# Fitting a helical minibinder to an Hsp20 family protein

## The two helices and the strands beneath them

We begin with a minibinder of 67 residues, its second and third helices lying against the strands of our target, a bacterial Hsp20/alpha crystallin family protein. Everything I say about structure and binding comes from computational predictions, with nothing measured.

The target: MATRIIAKEDWQHYFDHLSSIMPTFLAEIEVAGLDIGDQVEGEWVPMTGMSYDPKDDVLTVEIDNGKVMHNVRNPQQVVVDEDDAGLHSIEVKCGHGHLHIIKLREPLGLPSE

The starting design: SEQVARDFYNISQSSELLRIFRILFAMQVERELKAGKVRSFEDLMDIFRRVLAVVKQMRERRLRRNQ

This is the structural model for those sequences.
């Protein structure tokens, strides 16, 4: 398993591409920080996509068939954990001292070149 | 202390938890440094222990779920 930082200029394209190939996957969303401890926002909930809006500087995770949006405002760093089986997790560091962790129950195969 | 060392050893056995620890620790050090709250090694150790407590909670929750 290998981690990789996604450059900010690539976030919108990366998440648009991910969402275009992604079926509905079960995901766990966890938020950790010293002020809040370890919080689980959703445990193996259906996830339909992710997006980054550079105008508003918000990363959004669409869950529960689009009925619920998990928003990360002012994301500072995006790290993905991938291997030959695909994408396992996405970790987003926000500017408010929190780490948002989106884990996929099954790895998502990413397109090769 | 021996308890802190033991707790850190336990989370370090998971590459995922160790990565999460490093991110949280670096992030918190940066925030407290900007706030002028890091002036000694003791201040860094306090941050270390607080981050370790969060990641330990995370580890314990994951172990309970996998039962």

Helix 2 sets Ile20, Ile23, Leu24 and Met27 on a largely nonpolar patch around target Leu99, with Glu16 and Arg19 making salt bridges alongside. Helix 3 covers target Leu34 with Val51 and Val54, continues through Met58, and presents Arg61, Arg62 and Arg65 to an acidic stretch formed by target Glu28, Glu30, Asp38 and Glu43.

In each round, a script makes replacements in the best design so far, which I call the baseline.

## The charged edges

Our first round pairs R62T with R65S, and the modelled interface deteriorates. In the baseline, Arg62 forms a salt bridge with target Glu30, while Arg65 pairs with target Glu28 and Glu43 and leans on Trp44. Neither threonine nor serine keeps a steady contact. Both arginines sit near the target's positive Lys103, but together their attractions apparently outweigh that repulsion. We keep the starting design.

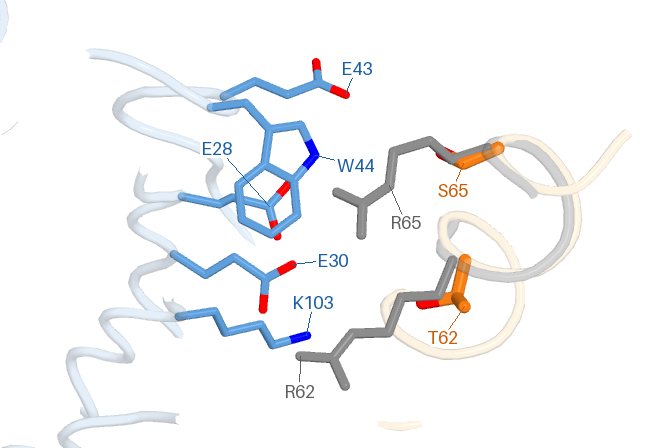
R62T and R65S near target Glu28, Glu30, Glu43 and Trp44, with old side chains in gray, new ones in orange and target residues in blue. In every panel, a dashed line is a polar contact in that particular model; the text follows the consensus of the predictions, so the two can differ.

Next comes S15R, which is predicted to boost binding. The serine has no lasting contact with the target, whereas arginine lies against target Met1 and forms a salt bridge with Asp81. Its length and charge seem to bring an idle position into the interface. Arg15 joins the baseline.

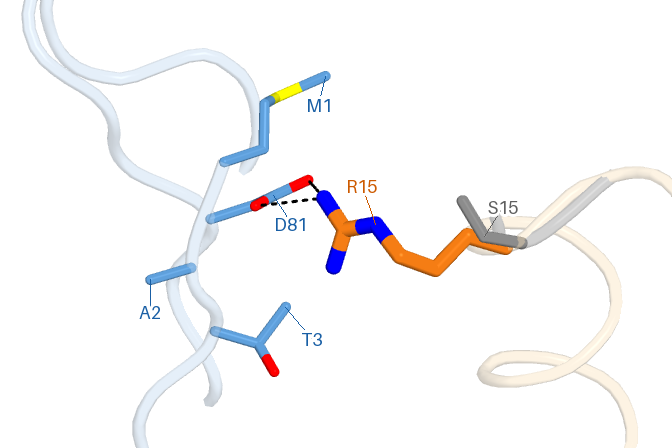
S15R beside target Met1, Thr3 and Asp81.

## Around target Lys103 and Asp38

With E16M and M58G together, the modelled interface deteriorates sharply. Binder Glu16 has a salt bridge to target Lys103, which methionine only grazes. Binder Met58 rests against target Asp38 and Ile101, while glycine hardly reaches Asp38, and binder Arg61 loses its bridge to target Glu28. Glycine may both leave a gap and loosen the helix, though this round cannot divide the blame.

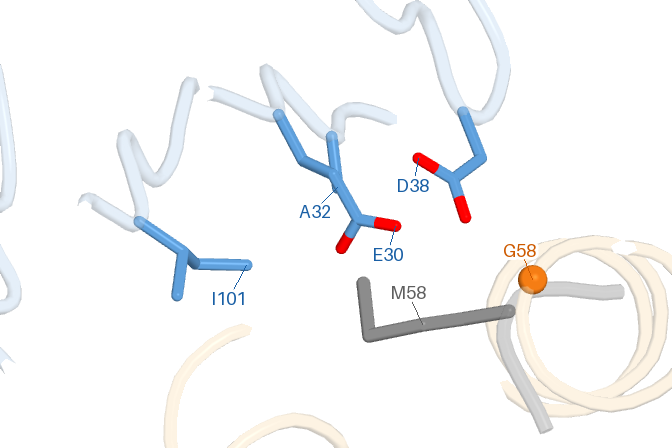
M58G among target Glu30, Ala32, Asp38 and Ile101.

R31P with R65M leaves predicted binding about the same. Proline gives up Arg31's hydrogen bond to the backbone of target Gly95 and its contact with Gly97. Methionine still touches target Glu43, without Arg65's salt bridges. Meanwhile binder Gln28 gains a hydrogen bond to the backbone of target Gly97, and binder Arg61 a bridge to target Glu43, which may offset the losses. The baseline stands.

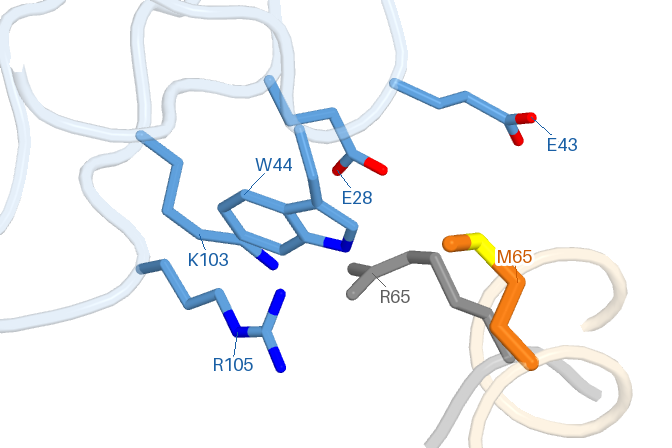
R65M near target Glu28, Glu43 and Trp44.

Now take E16L alone: the modelled interface holds steady. Leucine stays against target Lys103, losing the salt bridge but also removing a negative charge close to target Glu91. That looks like an even trade, and it suggests that the glycine was the larger problem in the earlier E16M and M58G pair. We retain Glu16.

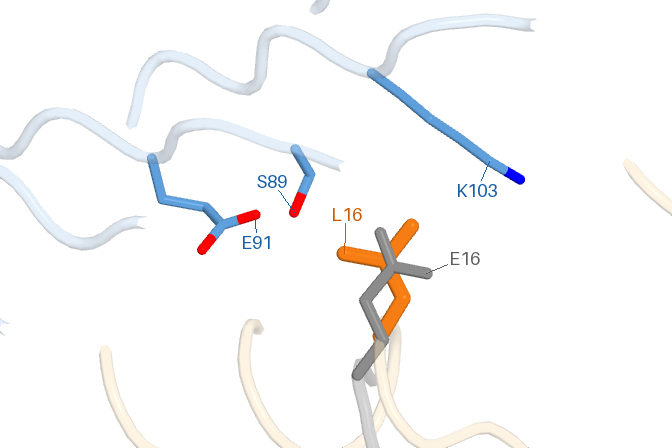
E16L with target Ser89, Glu91 and Lys103.

## The middle of the interface

V54A is predicted to diminish binding greatly. Valine fits against target Leu34 and Gly37, while alanine merely brushes Asp38. Binder Arg31 and Gln57 also lose their hydrogen bonds to the target backbone. Alanine is generally comfortable in a helix, so the likely cause is lost packing, with the valine helping to seat its neighbours. Val54 stays.

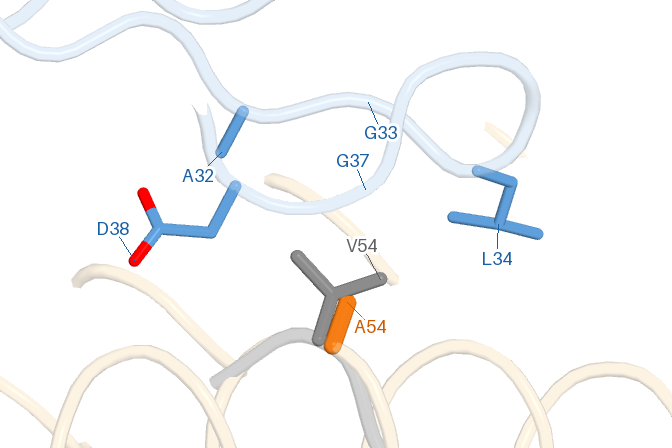
V54A beside target Leu34, Gly37 and Asp38.

One turn along the helix, M58K makes the modelled interface deteriorate. Lysine keeps the contact with target Asp38 and gains a salt bridge to Glu30, but no longer reaches Ile101. At the same time, binder Arg62 loses its own bridge to target Glu30. So the new charge may simply take over a neighbour's partner, at the price of nonpolar contact.

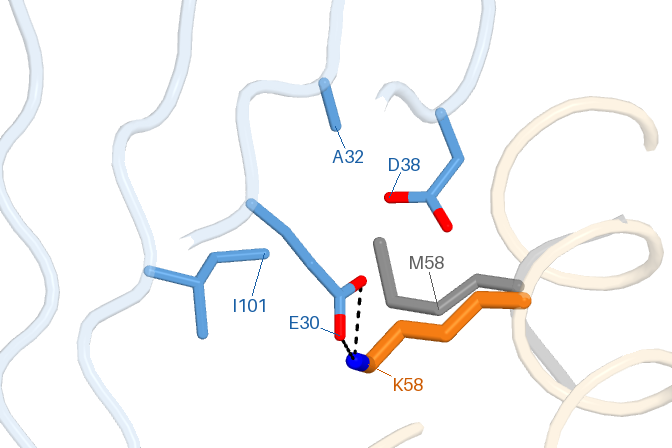
M58K facing target Glu30, Asp38 and Ile101.

When M58H and R62H arrive together, predicted binding diminishes steeply. Both histidines hydrogen-bond to target Glu30, and His62 also to target Lys103. Gone, however, are Met58's contact with target Ile101 and the salt bridges from binder Arg62 to target Glu30 and from binder Arg61 to target Glu28. Mostly neutral histidines appear to be a poor exchange here, though we cannot tell which costs more.

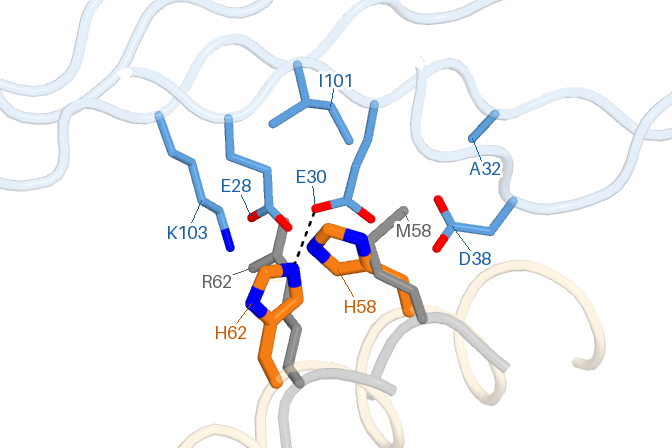
M58H and R62H with target Glu30, Asp38, Ile101 and Lys103.

Over on helix 2, the replacement is M27A, and the modelled interface deteriorates severely. Methionine stretches across target Lys93, Gly97 and His98; alanine scarcely meets Lys93. Other contacts slip too, including binder Leu24 against target Leu99 and the bridge from binder Arg19 to target Asp81. I read Met27 as an anchor for this helix, and it remains in place.

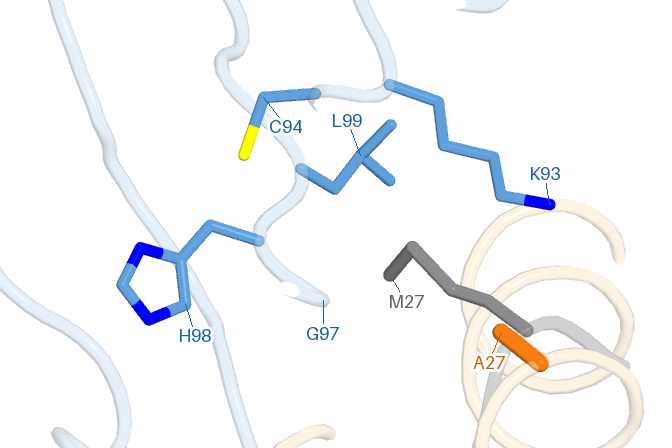
M27A next to target Lys93, Gly97 and His98.

Back on helix 3, M58D is predicted to diminish binding by a wide margin. Where methionine lies against target Asp38 and Ile101, the aspartate variant yields no reliable placement on the target, so we have no new contacts to inspect. Repulsion from target Glu30 and Asp38 is a plausible reason. Our baseline still differs from the start only by S15R.

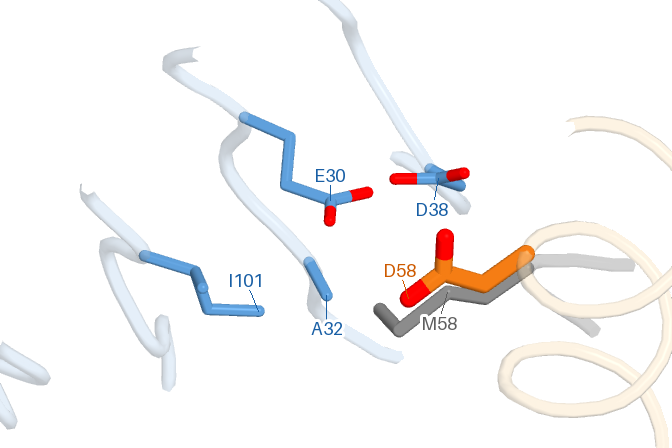
M58D in the neighbourhood of target Glu30, Asp38 and Ile101.

## The target's first strand and its acidic stretch

The pair R15Y and L24T leaves the modelled interface essentially level. Tyrosine keeps the contact with target Met1 and exchanges the Asp81 salt bridge for a hydrogen bond to Thr3. Threonine only skims target Leu99, where leucine meets both Ala32 and Leu99. New hydrogen bonds from binder Arg19 and Gln28 may compensate, but the separate effects are unknown. Neither replacement is carried forward.

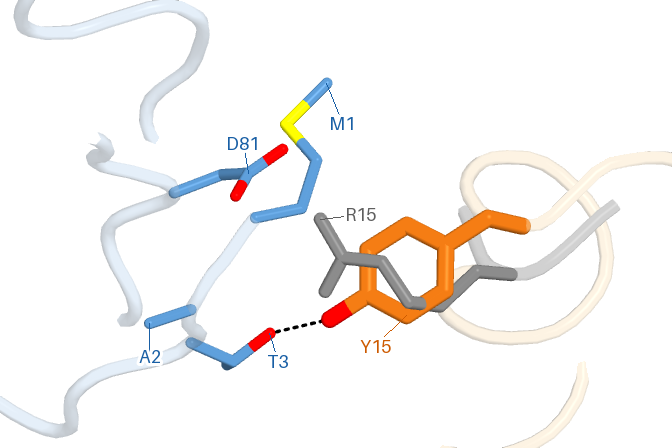
R15Y alongside target Met1, Thr3 and Asp81.

With M58I, the modelled interface improves. Isoleucine stays against target Asp38 without methionine's contact to Ile101, and binder Arg19 gains a hydrogen bond to target Ser89. The contacts don't really explain this, since that bond also appears with M58K. Perhaps a compact, less flexible nonpolar side chain suits this spot, which would fit the poorer results for designs with glycine, lysine, histidine or aspartate here. Ile58 enters the baseline.

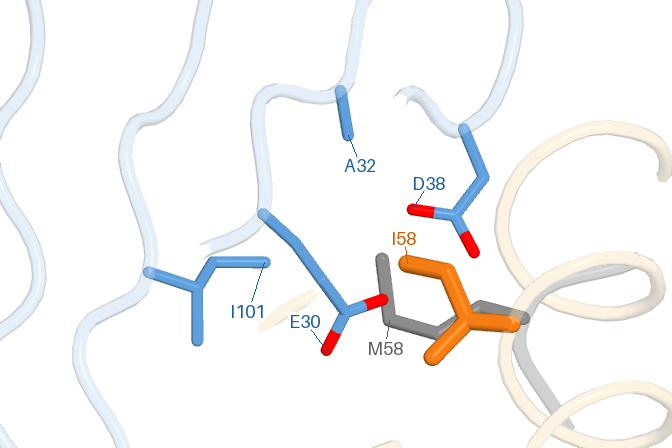
M58I amid target Glu30, Ala32, Asp38 and Ile101.

The following round, R61I, is predicted to diminish binding. In this baseline, Arg61 makes salt bridges with target Glu28, Glu30, Asp38 and Glu43, and touches Val40. Isoleucine sits against target Asp38 and Val40 but offers nothing to the surrounding negative charges, which probably accounts for the loss. We keep the arginine.

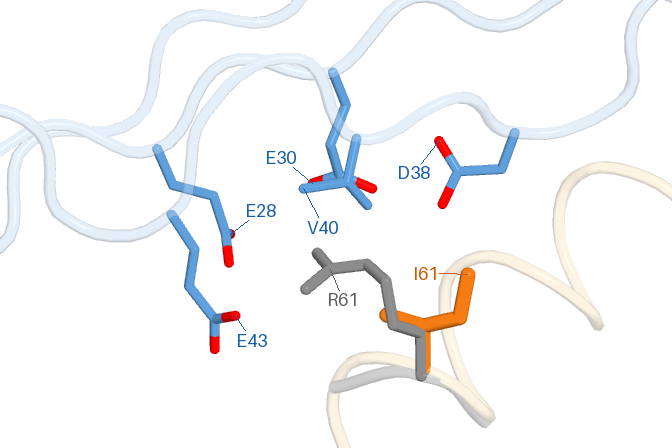
R61I with target Glu28, Glu30, Asp38, Val40 and Glu43.

## The strand bearing target Glu91 and Lys93, and the far edge

Together, I23M and A26S are predicted to boost binding. Methionine keeps isoleucine's contacts with target Lys93 and Leu99 and extends to Val79 and Glu91. Serine adds a hydrogen bond to target Lys93 where alanine has no steady partner. Either could contribute, so the credit goes to the pair, and both pass into the baseline.

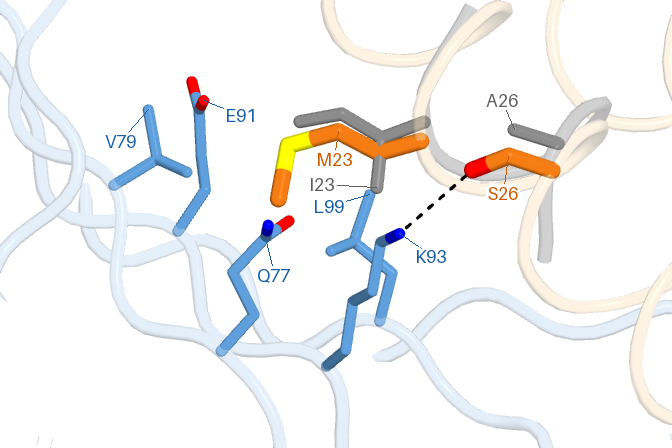
I23M and A26S near target Val79, Glu91, Lys93 and Leu99.

Combine V54A with R65I, and the modelled interface deteriorates markedly. Alanine loses valine's hold on target Leu34 and Gly37, and binder Gln57 again loses its hydrogen bond to the backbone of target Asp38. Isoleucine touches target Glu43 but cannot replace Arg65's salt bridges. Since V54A alone is so costly, it may explain much of this. Both are set aside.

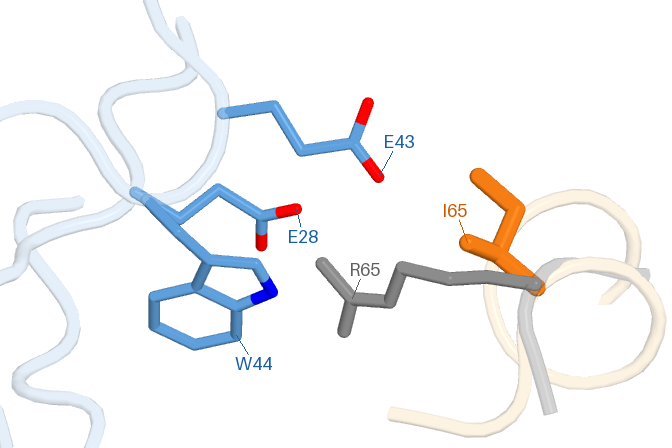
R65I beside target Glu28, Glu43 and Trp44.

For M23Y with R31S, predicted binding diminishes greatly. Tyrosine still meets target Val79, Lys93 and Leu99 but misses Glu91, and serine lacks Arg31's contact with target Gly97. Binder Leu24 also leaves target Leu99, and binder Ser26 loses its hydrogen bond. The rigid ring may crowd its neighbours, although the two replacements are not tested apart. The baseline is unchanged.

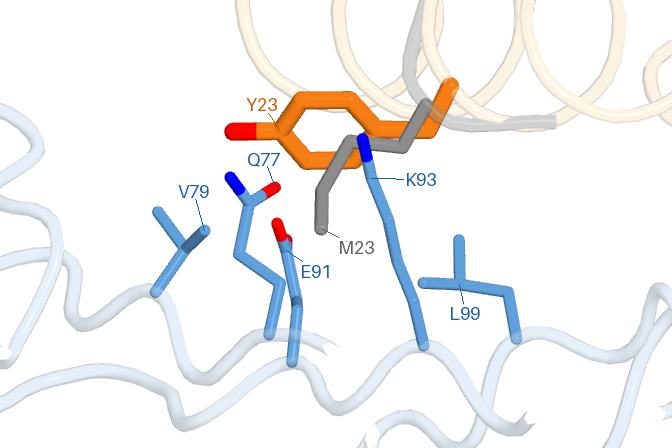
M23Y among target Val79, Glu91, Lys93 and Leu99.

Under E16R, the modelled interface deteriorates. Glutamate pairs with target Lys103 while sitting near the like charge of Glu91; arginine reverses that arrangement. Binder Arg15 also loses its bridge to target Asp81, and binder Arg19 no longer rests against target Glu91. Given that neutral leucine is tolerated here, the trouble may be another positive charge among binder Arg15, Arg19 and target Lys103. Glu16 remains.

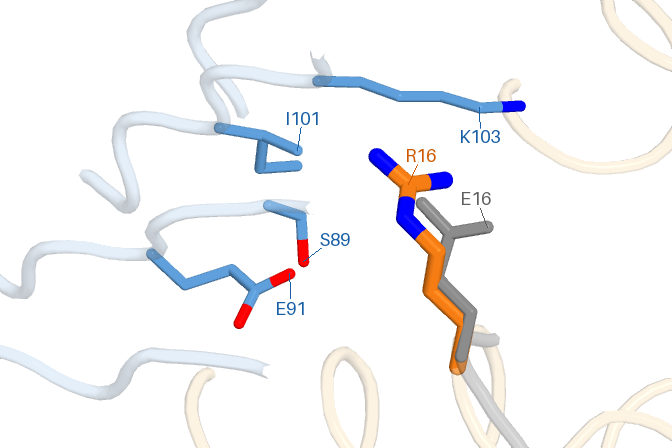
E16R facing target Glu91 and Lys103.

## The whole interface

The best design overall carries S15R, I23M, A26S and M58I. Its interface is modelled with confidence, and it is predicted to bind far better than the starting design.

Its sequence: SEQVARDFYNISQSRELLRIFRMLFSMQVERELKAGKVRSFEDLMDIFRRVLAVVKQIRERRLRRNQ

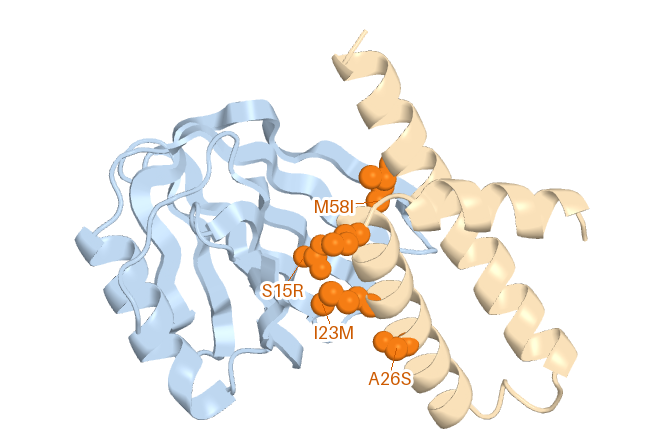
The final complex, with the target in pale blue, the binder in pale orange and the side chains changed from the start as orange spheres.

So what does this target want from a binder? In the middle, the predictions favor well-fitted nonpolar side chains: Met27 across target Lys93, Gly97 and His98, Val54 against target Leu34 and Gly37, and isoleucine at binder position 58. Beside the contacts that binder Ile20 and Leu24 make with target Leu99, they favor the combination of a flexible Met23 and a small, hydrogen-bonding Ser26.

At the edges, they favor long positive side chains facing the target's acids. Binder Arg15 and Arg19 serve target Asp81 and its surroundings, while binder Arg61, supported by Arg62 and Arg65, serves the stretch around target Glu28 and Glu30. Binder position 16 does about equally well with glutamate or leucine.

They argue against shrinking binder positions 27 or 54 to alanine, putting either charge at 58, adding arginine at 16, or removing the charge from 61 or from 62 and 65 together. And they favor judging each new salt bridge by what happens around it, because a contact gained at one position can come with another lost next door.